# Reshaping a minibinder for phosphoribosyl-ATP pyrophosphatase

The starting design is a 92-residue minibinder that lays its first and third helices against a helical stretch of phosphoribosyl-ATP pyrophosphatase from Actinomycetota.

Target sequence: MTFEELYNLLEQKKLANPDESNSAMYLALGSSAIGKKVLEEAAESWMAAEFESKENTCAEIAQLLYWTALLAVSANISLEELQNEL

Starting design: QDYVAMTPAQARDAVRGVLDKFKAAEDGDKEALRRTLRSAQELKGQIEQSIRDLENDPDVSDDDRAHIRRVLRGAGFIVDALIAAIRSLLAQ

Here is the predicted structure of the unmutated complex.
Amino acid sequence: MTFEELYNLLEQKKLANPDESNSAMYLALGSSAIGKKVLEEAAESWMAAEFESKENTCAEIAQLLYWTALLAVSANISLEELQNEL
Amino acid sequence: QDYVAMTPAQARDAVRGVLDKFKAAEDGDKEALRRTLRSAQELKGQIEQSIRDLENDPDVSDDDRAHIRRVLRGAGFIVDALIAAIRSLLAQ
């Protein structure tokens, strides 16, 4: 799955039933709940990079990418807007 | 002096413990967050003391000192980030 494919999927979750999707549930809870997940995965990613395996680091960074994308979607940032800041 | 410096493995395990407490604290559970903050601050103090004791230990080789210092400093940076994150959540 590419980052563009992930981003588009998460944008579709803005319209999904919160009871049937974890992404939709967190979008309904809002940026504070999503923000804590971002902080958790950033710490996990750093912990993995410093002290664990390449495999664990990759898994945690993928989780961090997911949660940061969901935060951006929750803030109504388009993928184009986000990419213009890279 | 009766110093027991944290090994790299001990530092990793201690940071893991604080991170697990942070993850387990439910959103809005400020008491759990405050307990985690106290644990993180205590660990930061232990890391700082271990670095000071490491730098003053004549029996540690230069290579081992550099390695242990790097691990302890990395652990300290992660703990600093957790302290900042917890304080941010407590301010909500």

On binder helix 1, Leu19 and Phe22 cover the target between Lys36 and Glu44, while Arg16 and Lys23 pair with target glutamates. Helix 3 rests against target Lys36, Leu39, Trp46 and Phe51. All structures and outcomes here are computed, with no experiment behind them.

Each mutant is built from and compared with the incumbent, the best design so far. Replacements are always in the binder and carry forward only when they improve the prediction.

## 1. Lys23 to Asp

Lys23 lies against target Glu40 and Glu44, forming a salt bridge with the latter. The call for aspartate: predicted binding is down. No reliable pose emerges, probably because a negative charge now faces two acidic neighbours.

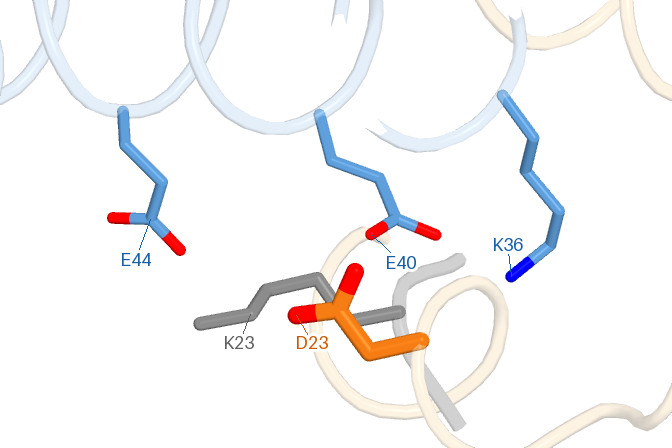
Lys23 to Asp near target Lys36, Glu40 and Glu44, with the old side chain gray, the new one orange and target residues blue. These views use one predicted model apiece and draw its polar contacts as dashes; the text goes by what most predictions agree on, which may be fewer bonds.

## 2. Gln92 to Lys

Gln92, the binder's last residue, grazes target Ser32. The change is predicted to be neutral for binding. Lysine hydrogen-bonds to Ser32, but a bond at a presumably mobile chain end may be worth little.

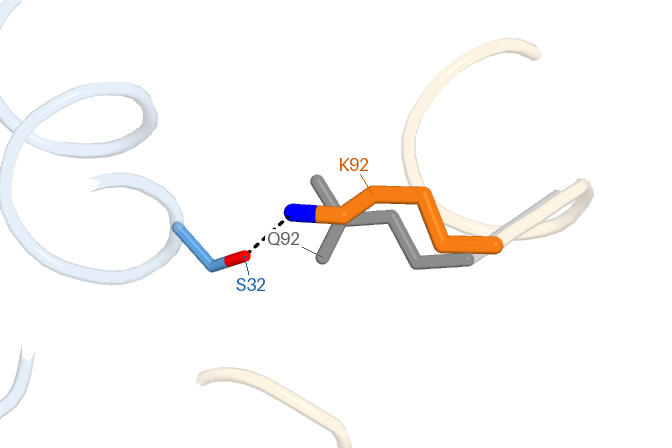
Gln92 to Lys beside target Ser32.

## 3. Leu82 to Pro

Leu82, in helix 3, just reaches target Ala43. Following the replacement, the binder is expected to bind more weakly. Its placement becomes uncertain, perhaps because proline, lacking a backbone amide hydrogen, disturbs this part of the helix.

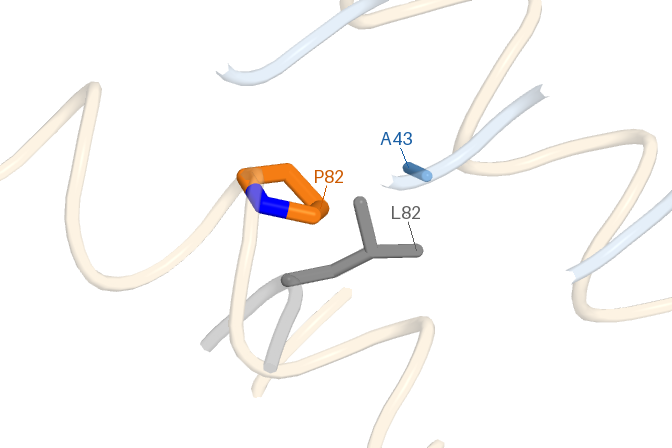
Leu82 to Pro beside target Ala43.

## 4. Ala85 to Ser

Ala85, in helix 3, rests on target Leu39. On this prediction, serine would make binding no different. It keeps that contact, suggesting that either small side chain fits.

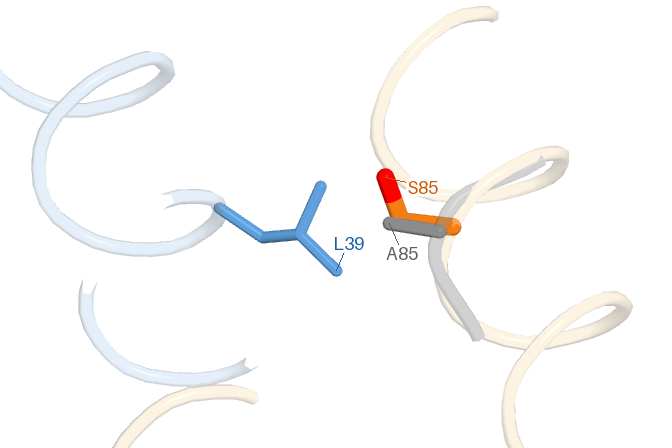
Ala85 to Ser beside target Leu39.

## 5. Val71 to Leu

Val71, in helix 3, leans on target Phe51. The short version for leucine: likely no change. It meets the same ring, and binder Ile78 picks up target Met47, but the extra bulk apparently adds little.

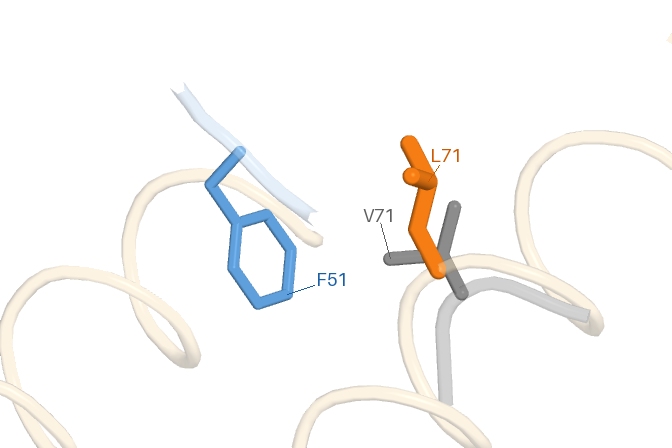
Val71 to Leu beside target Phe51.

## 6. Asp27 to Phe

Asp27, in the loop after helix 1, brushes target Ala33 and Lys36. The binder bearing phenylalanine is predicted to engage the target more tightly than the incumbent, and takes its place. The ring covers target Ser32, Ala33 and Lys36, while binder Ile78 gains target Met47. Phenylalanine probably buries surface that the short, charged aspartate leaves exposed.

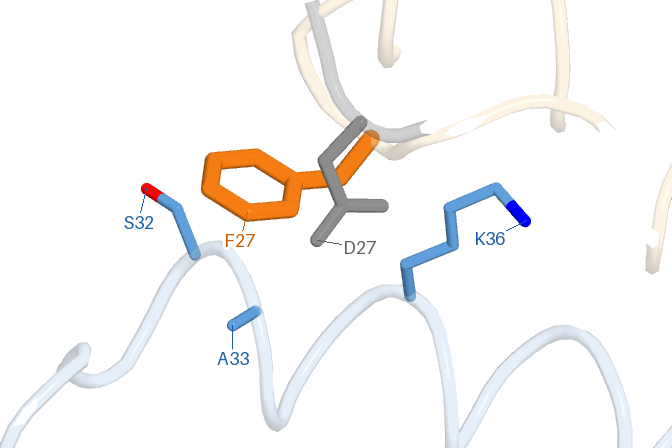
Asp27 to Phe with target Ser32, Ala33 and Lys36.

## 7. Phe22 to Lys

Phe22 nestles among target Lys36, Leu39 and Glu40, with a backbone hydrogen bond to Lys36. The call for lysine: predicted binding is sharply down. The mutant has no dependable pose. A flexible, charged chain is probably a poor substitute for a broad hydrophobic ring here.

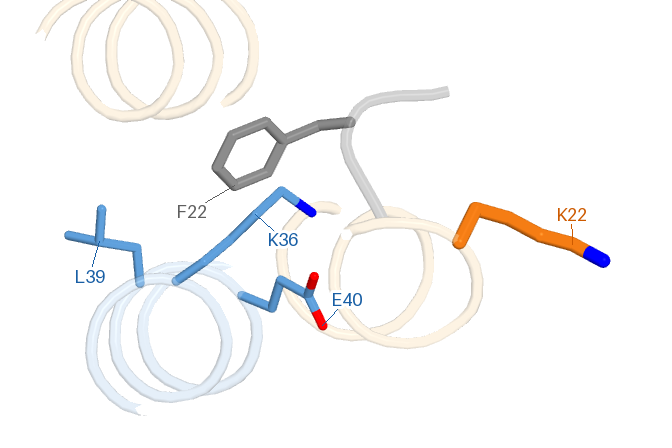
Phe22 to Lys, laid onto the earlier design's pose, with target Lys36, Leu39 and Glu40.

## 8. Ile78 to Ser

Ile78, in helix 3, contacts target Trp46, Met47 and Phe51. The change to serine hurts predicted binding. No convincing arrangement is found, plausibly because a small polar group cannot cover this greasy patch.

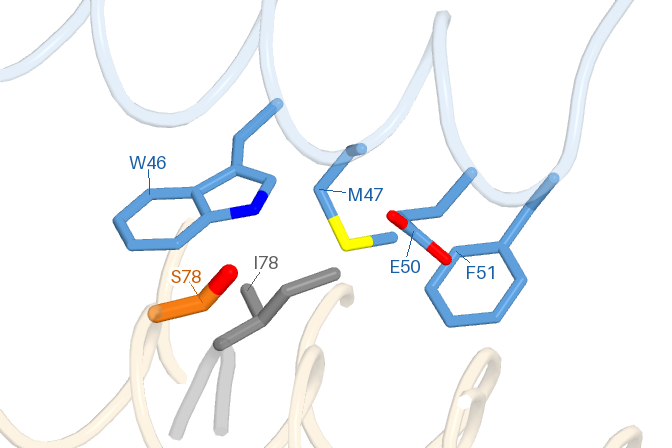
Ile78 to Ser with target Trp46, Met47, Glu50 and Phe51.

## 9. Gly74 to Pro

Gly74, in helix 3, skims target Phe51. With proline, the binder is expected to bind more strongly, and it becomes the incumbent. Pro74 presses on target Glu50, binder Ala75 gains target Phe51, and target Met47 trades binder Ile78 for Arg12. Proline usually strains a helix, but here it may fill space and stiffen a flexible spot.

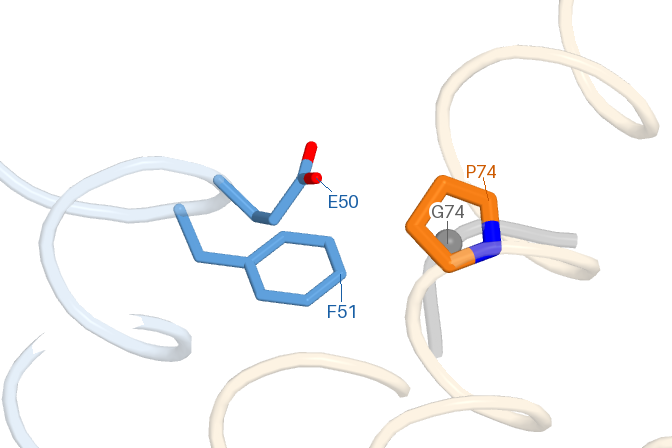
Gly74 to Pro with target Glu50 and Phe51.

## 10. Phe22 to Leu and Arg70 to Gln

Phe22 covers target Lys36, Leu39 and Glu40, while Arg70, in helix 3, grazes target Phe51. On this prediction, the pair would make binding weaker. Leu22 keeps the backbone hydrogen bond but packs only against Glu40, and Gln70 hardly reaches target Glu50 and Phe51. Losing the ring is a plausible cause, though this mutant cannot separate the two replacements.

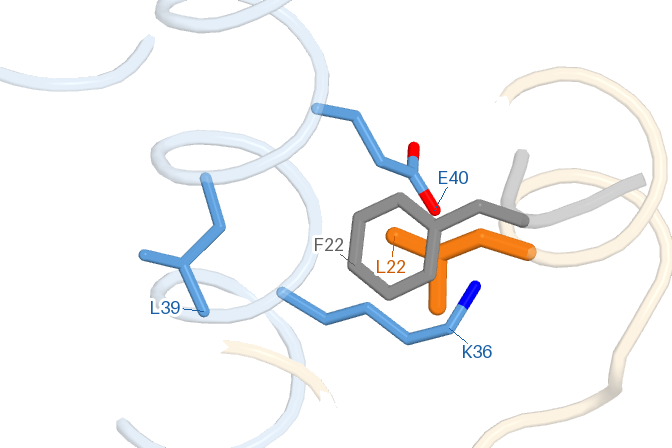
Phe22 to Leu with target Lys36, Leu39 and Glu40.

## 11. Ala25 to His

Loop residue Ala25 makes a backbone hydrogen bond to target Lys36. The short version for histidine: likely worse binding. That bond disappears, as does binder Ala75's contact with target Phe51. The larger side chain may push the loop out of position.

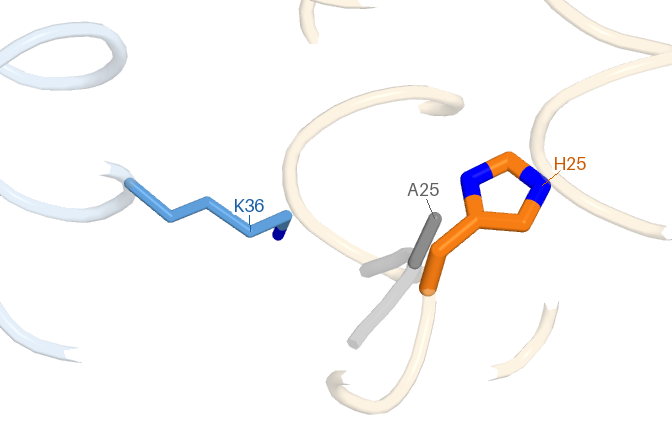
Ala25 to His beside target Lys36.

## 12. Leu82 to Phe

Leu82 still makes only glancing contact with target Ala43. The phenylalanine mutant is modelled as binding more tightly than the incumbent, and succeeds it. The ring settles onto Ala43, probably filling room above that small side chain. Elsewhere, binder Pro74 shifts from target Glu50 to Trp46, and binder Gln92 hydrogen-bonds to target Ser32.

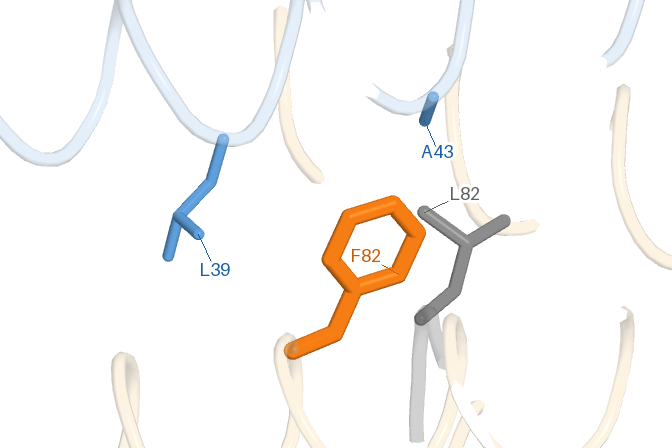
Leu82 to Phe with target Leu39 and Ala43.

## 13. Ser39 to Ala and Phe77 to Gly

In the incumbent, neither binder Ser39 (helix 2) nor Phe77 (helix 3) touches the target consistently. The call for the pair: predicted binding is up, and both carry forward. Neither new residue holds a contact, although binder Phe22 regains target Leu39. The contacts do not clearly explain the gain, and neither replacement can be credited alone.

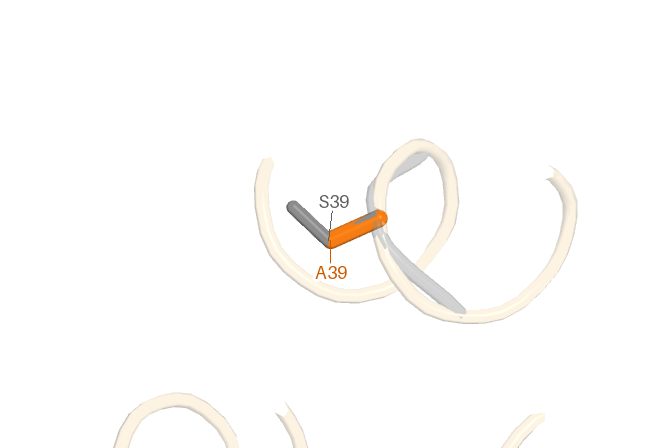
Ser39 to Ala, with no target residue close enough to draw.

## 14. Phe27 to Leu

Phe27 now lies over target Ser32 and Ala33. The change to leucine badly hurts predicted binding. Leu27 touches target Ser32 and Lys36 but leaves Ala33, and binder Arg70 loses a salt bridge to target Glu50. Hydrophobicity alone seems insufficient here, so the ring's flat shape may matter.

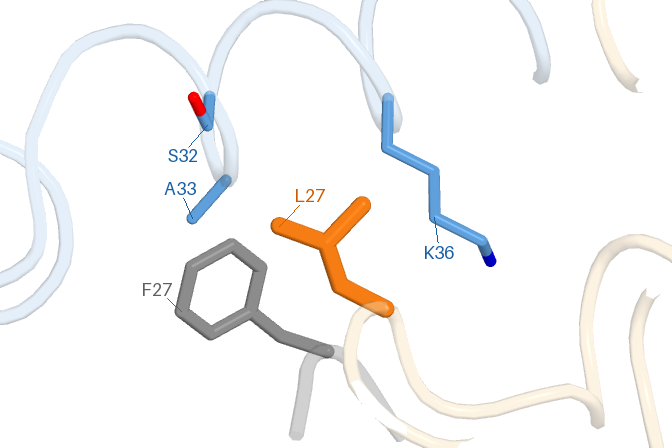
Phe27 to Leu with target Ser32, Ala33 and Lys36.

## 15. Leu19 to Trp

Leu19 sits mid-interface against target Ala43 and Glu44. Following the replacement, the binder is expected to bind far more weakly. It cannot be placed with confidence, perhaps because tryptophan is too bulky for an already filled space.

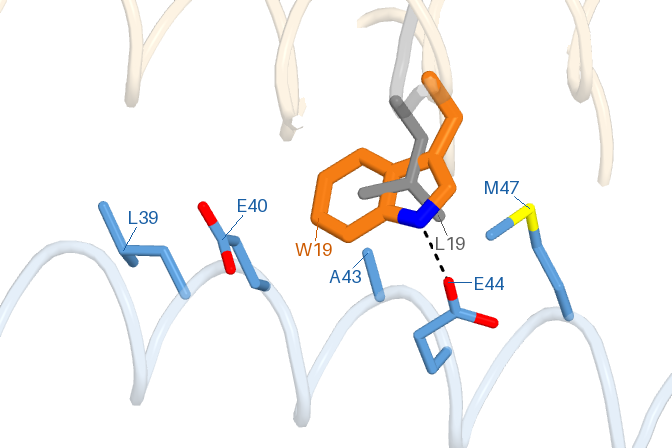
Leu19 to Trp with target Leu39, Glu40, Ala43, Glu44 and Met47.

## 16. Phe22 to Leu

Phe22, spanning target Lys36, Leu39 and Glu40, now becomes leucine with no accompanying replacement. On this prediction, binding would be much weaker. Leu22 keeps Lys36, Glu40 and the backbone hydrogen bond, but misses Leu39. Together with the lysine mutant, this suggests that the site needs the ring's hydrophobic reach.

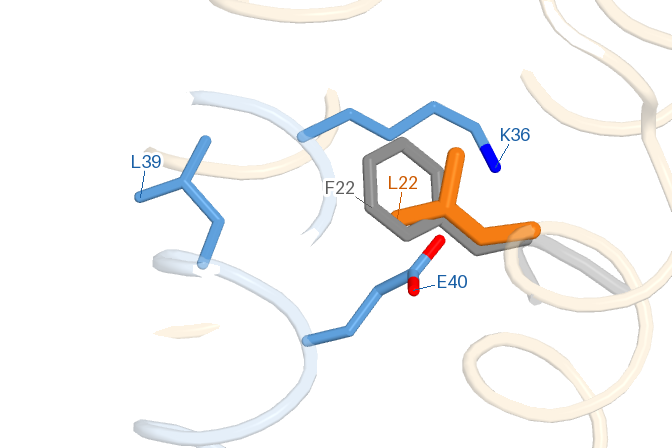
Phe22 to Leu beside target Lys36, Leu39 and Glu40.

## 17. Arg12 to Phe

Arg12, in helix 1, lies against target Phe51. The short version for phenylalanine: likely much worse binding. The ring touches both target Met47 and Phe51, so the contacts do not explain the loss. Arginine's charge may suit nearby target Glu52.

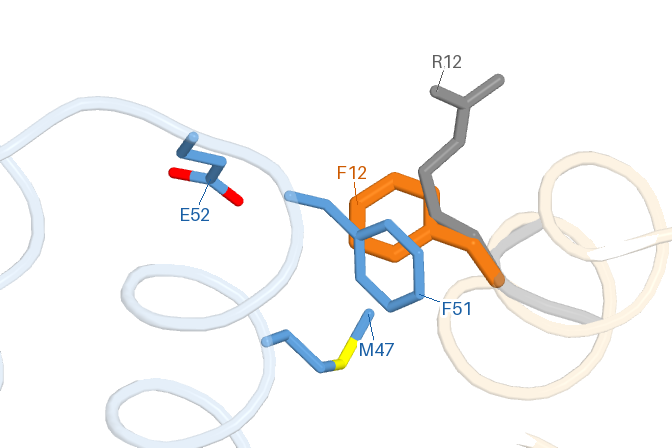
Arg12 to Phe with target Met47, Phe51 and Glu52.

## 18. Phe27 to Tyr and Ala85 to Ile

Phe27 covers target Ser32 and Ala33, while Ala85 now only brushes target Leu39. The binder bearing both replacements is predicted to engage far less tightly than the incumbent. Tyr27 shifts to target Leu29 and Ala33. Ile85 packs against target Leu39, which binder Phe22 loses. The added hydroxyl, crowding by isoleucine, or both could be responsible.

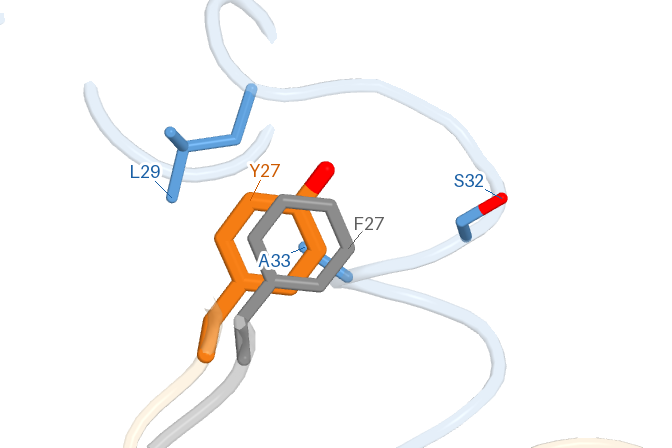
Phe27 to Tyr with target Leu29, Ser32 and Ala33.

## 19. Leu33 to Tyr

Binder Leu33, in helix 2, just reaches target Lys36. The change hurts predicted binding. Tyrosine also only grazes Lys36, and binder Phe22 loses target Leu39, hinting that the larger residue disturbs nearby packing.

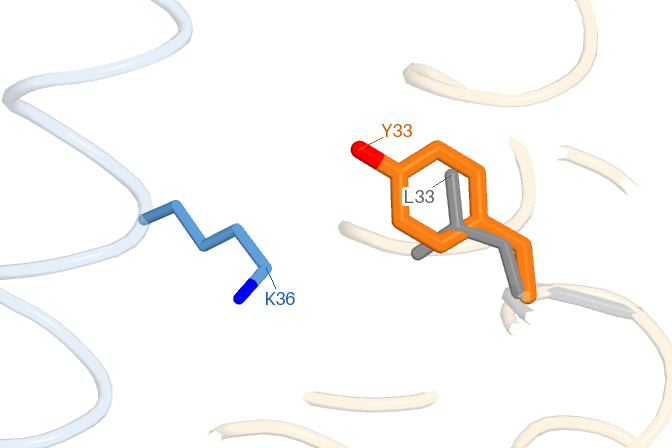
Leu33 to Tyr beside target Lys36.

## What this target wants

The best design is mutant 13, which carries Asp27 to Phe, Ser39 to Ala, Gly74 to Pro, Phe77 to Gly and Leu82 to Phe. Its predicted binding is far better than the starting design's, and its interface is modelled with confidence.

Final design: QDYVAMTPAQARDAVRGVLDKFKAAEFGDKEALRRTLRAAQELKGQIEQSIRDLENDPDVSDDDRAHIRRVLRPAGGIVDAFIAAIRSLLAQ

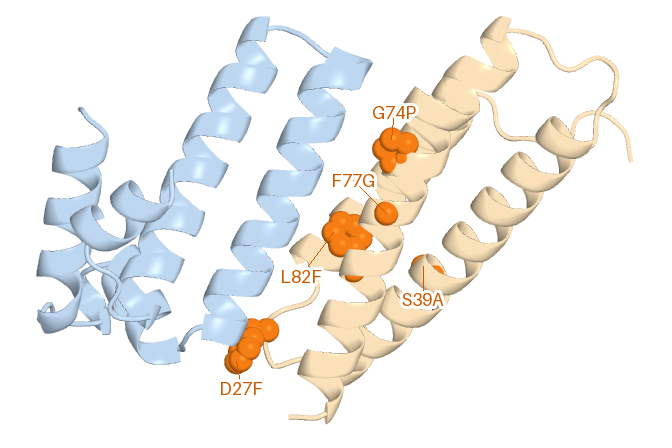
The final complex, with the target pale blue, the binder pale orange and side chains that differ from the start as orange spheres.

The predictions favor a closely fitted hydrophobic face with phenylalanine at three binder positions: 22 over target Lys36, Leu39 and Glu40, 27 over Ser32 and Ala33, and 82 over Leu39 and Ala43. Medium-sized nonpolar residues suit binder positions 19 and 78, and proline suits 74, beside target Trp46.

Around that face, they favor positive charge toward the target's glutamates, as with binder Lys23 against target Glu44. They also favor keeping binder Arg12 on target Phe51, and a small binder residue at 25 whose backbone can bond to target Lys36.

In the binder, they disfavor an acid at 23, serine at 78, proline at 82, leucine at 22 or 27, and lysine at 22. Aromatic rings are no general remedy either: those tried at 12, 19, 25 and 33 all weaken predicted binding.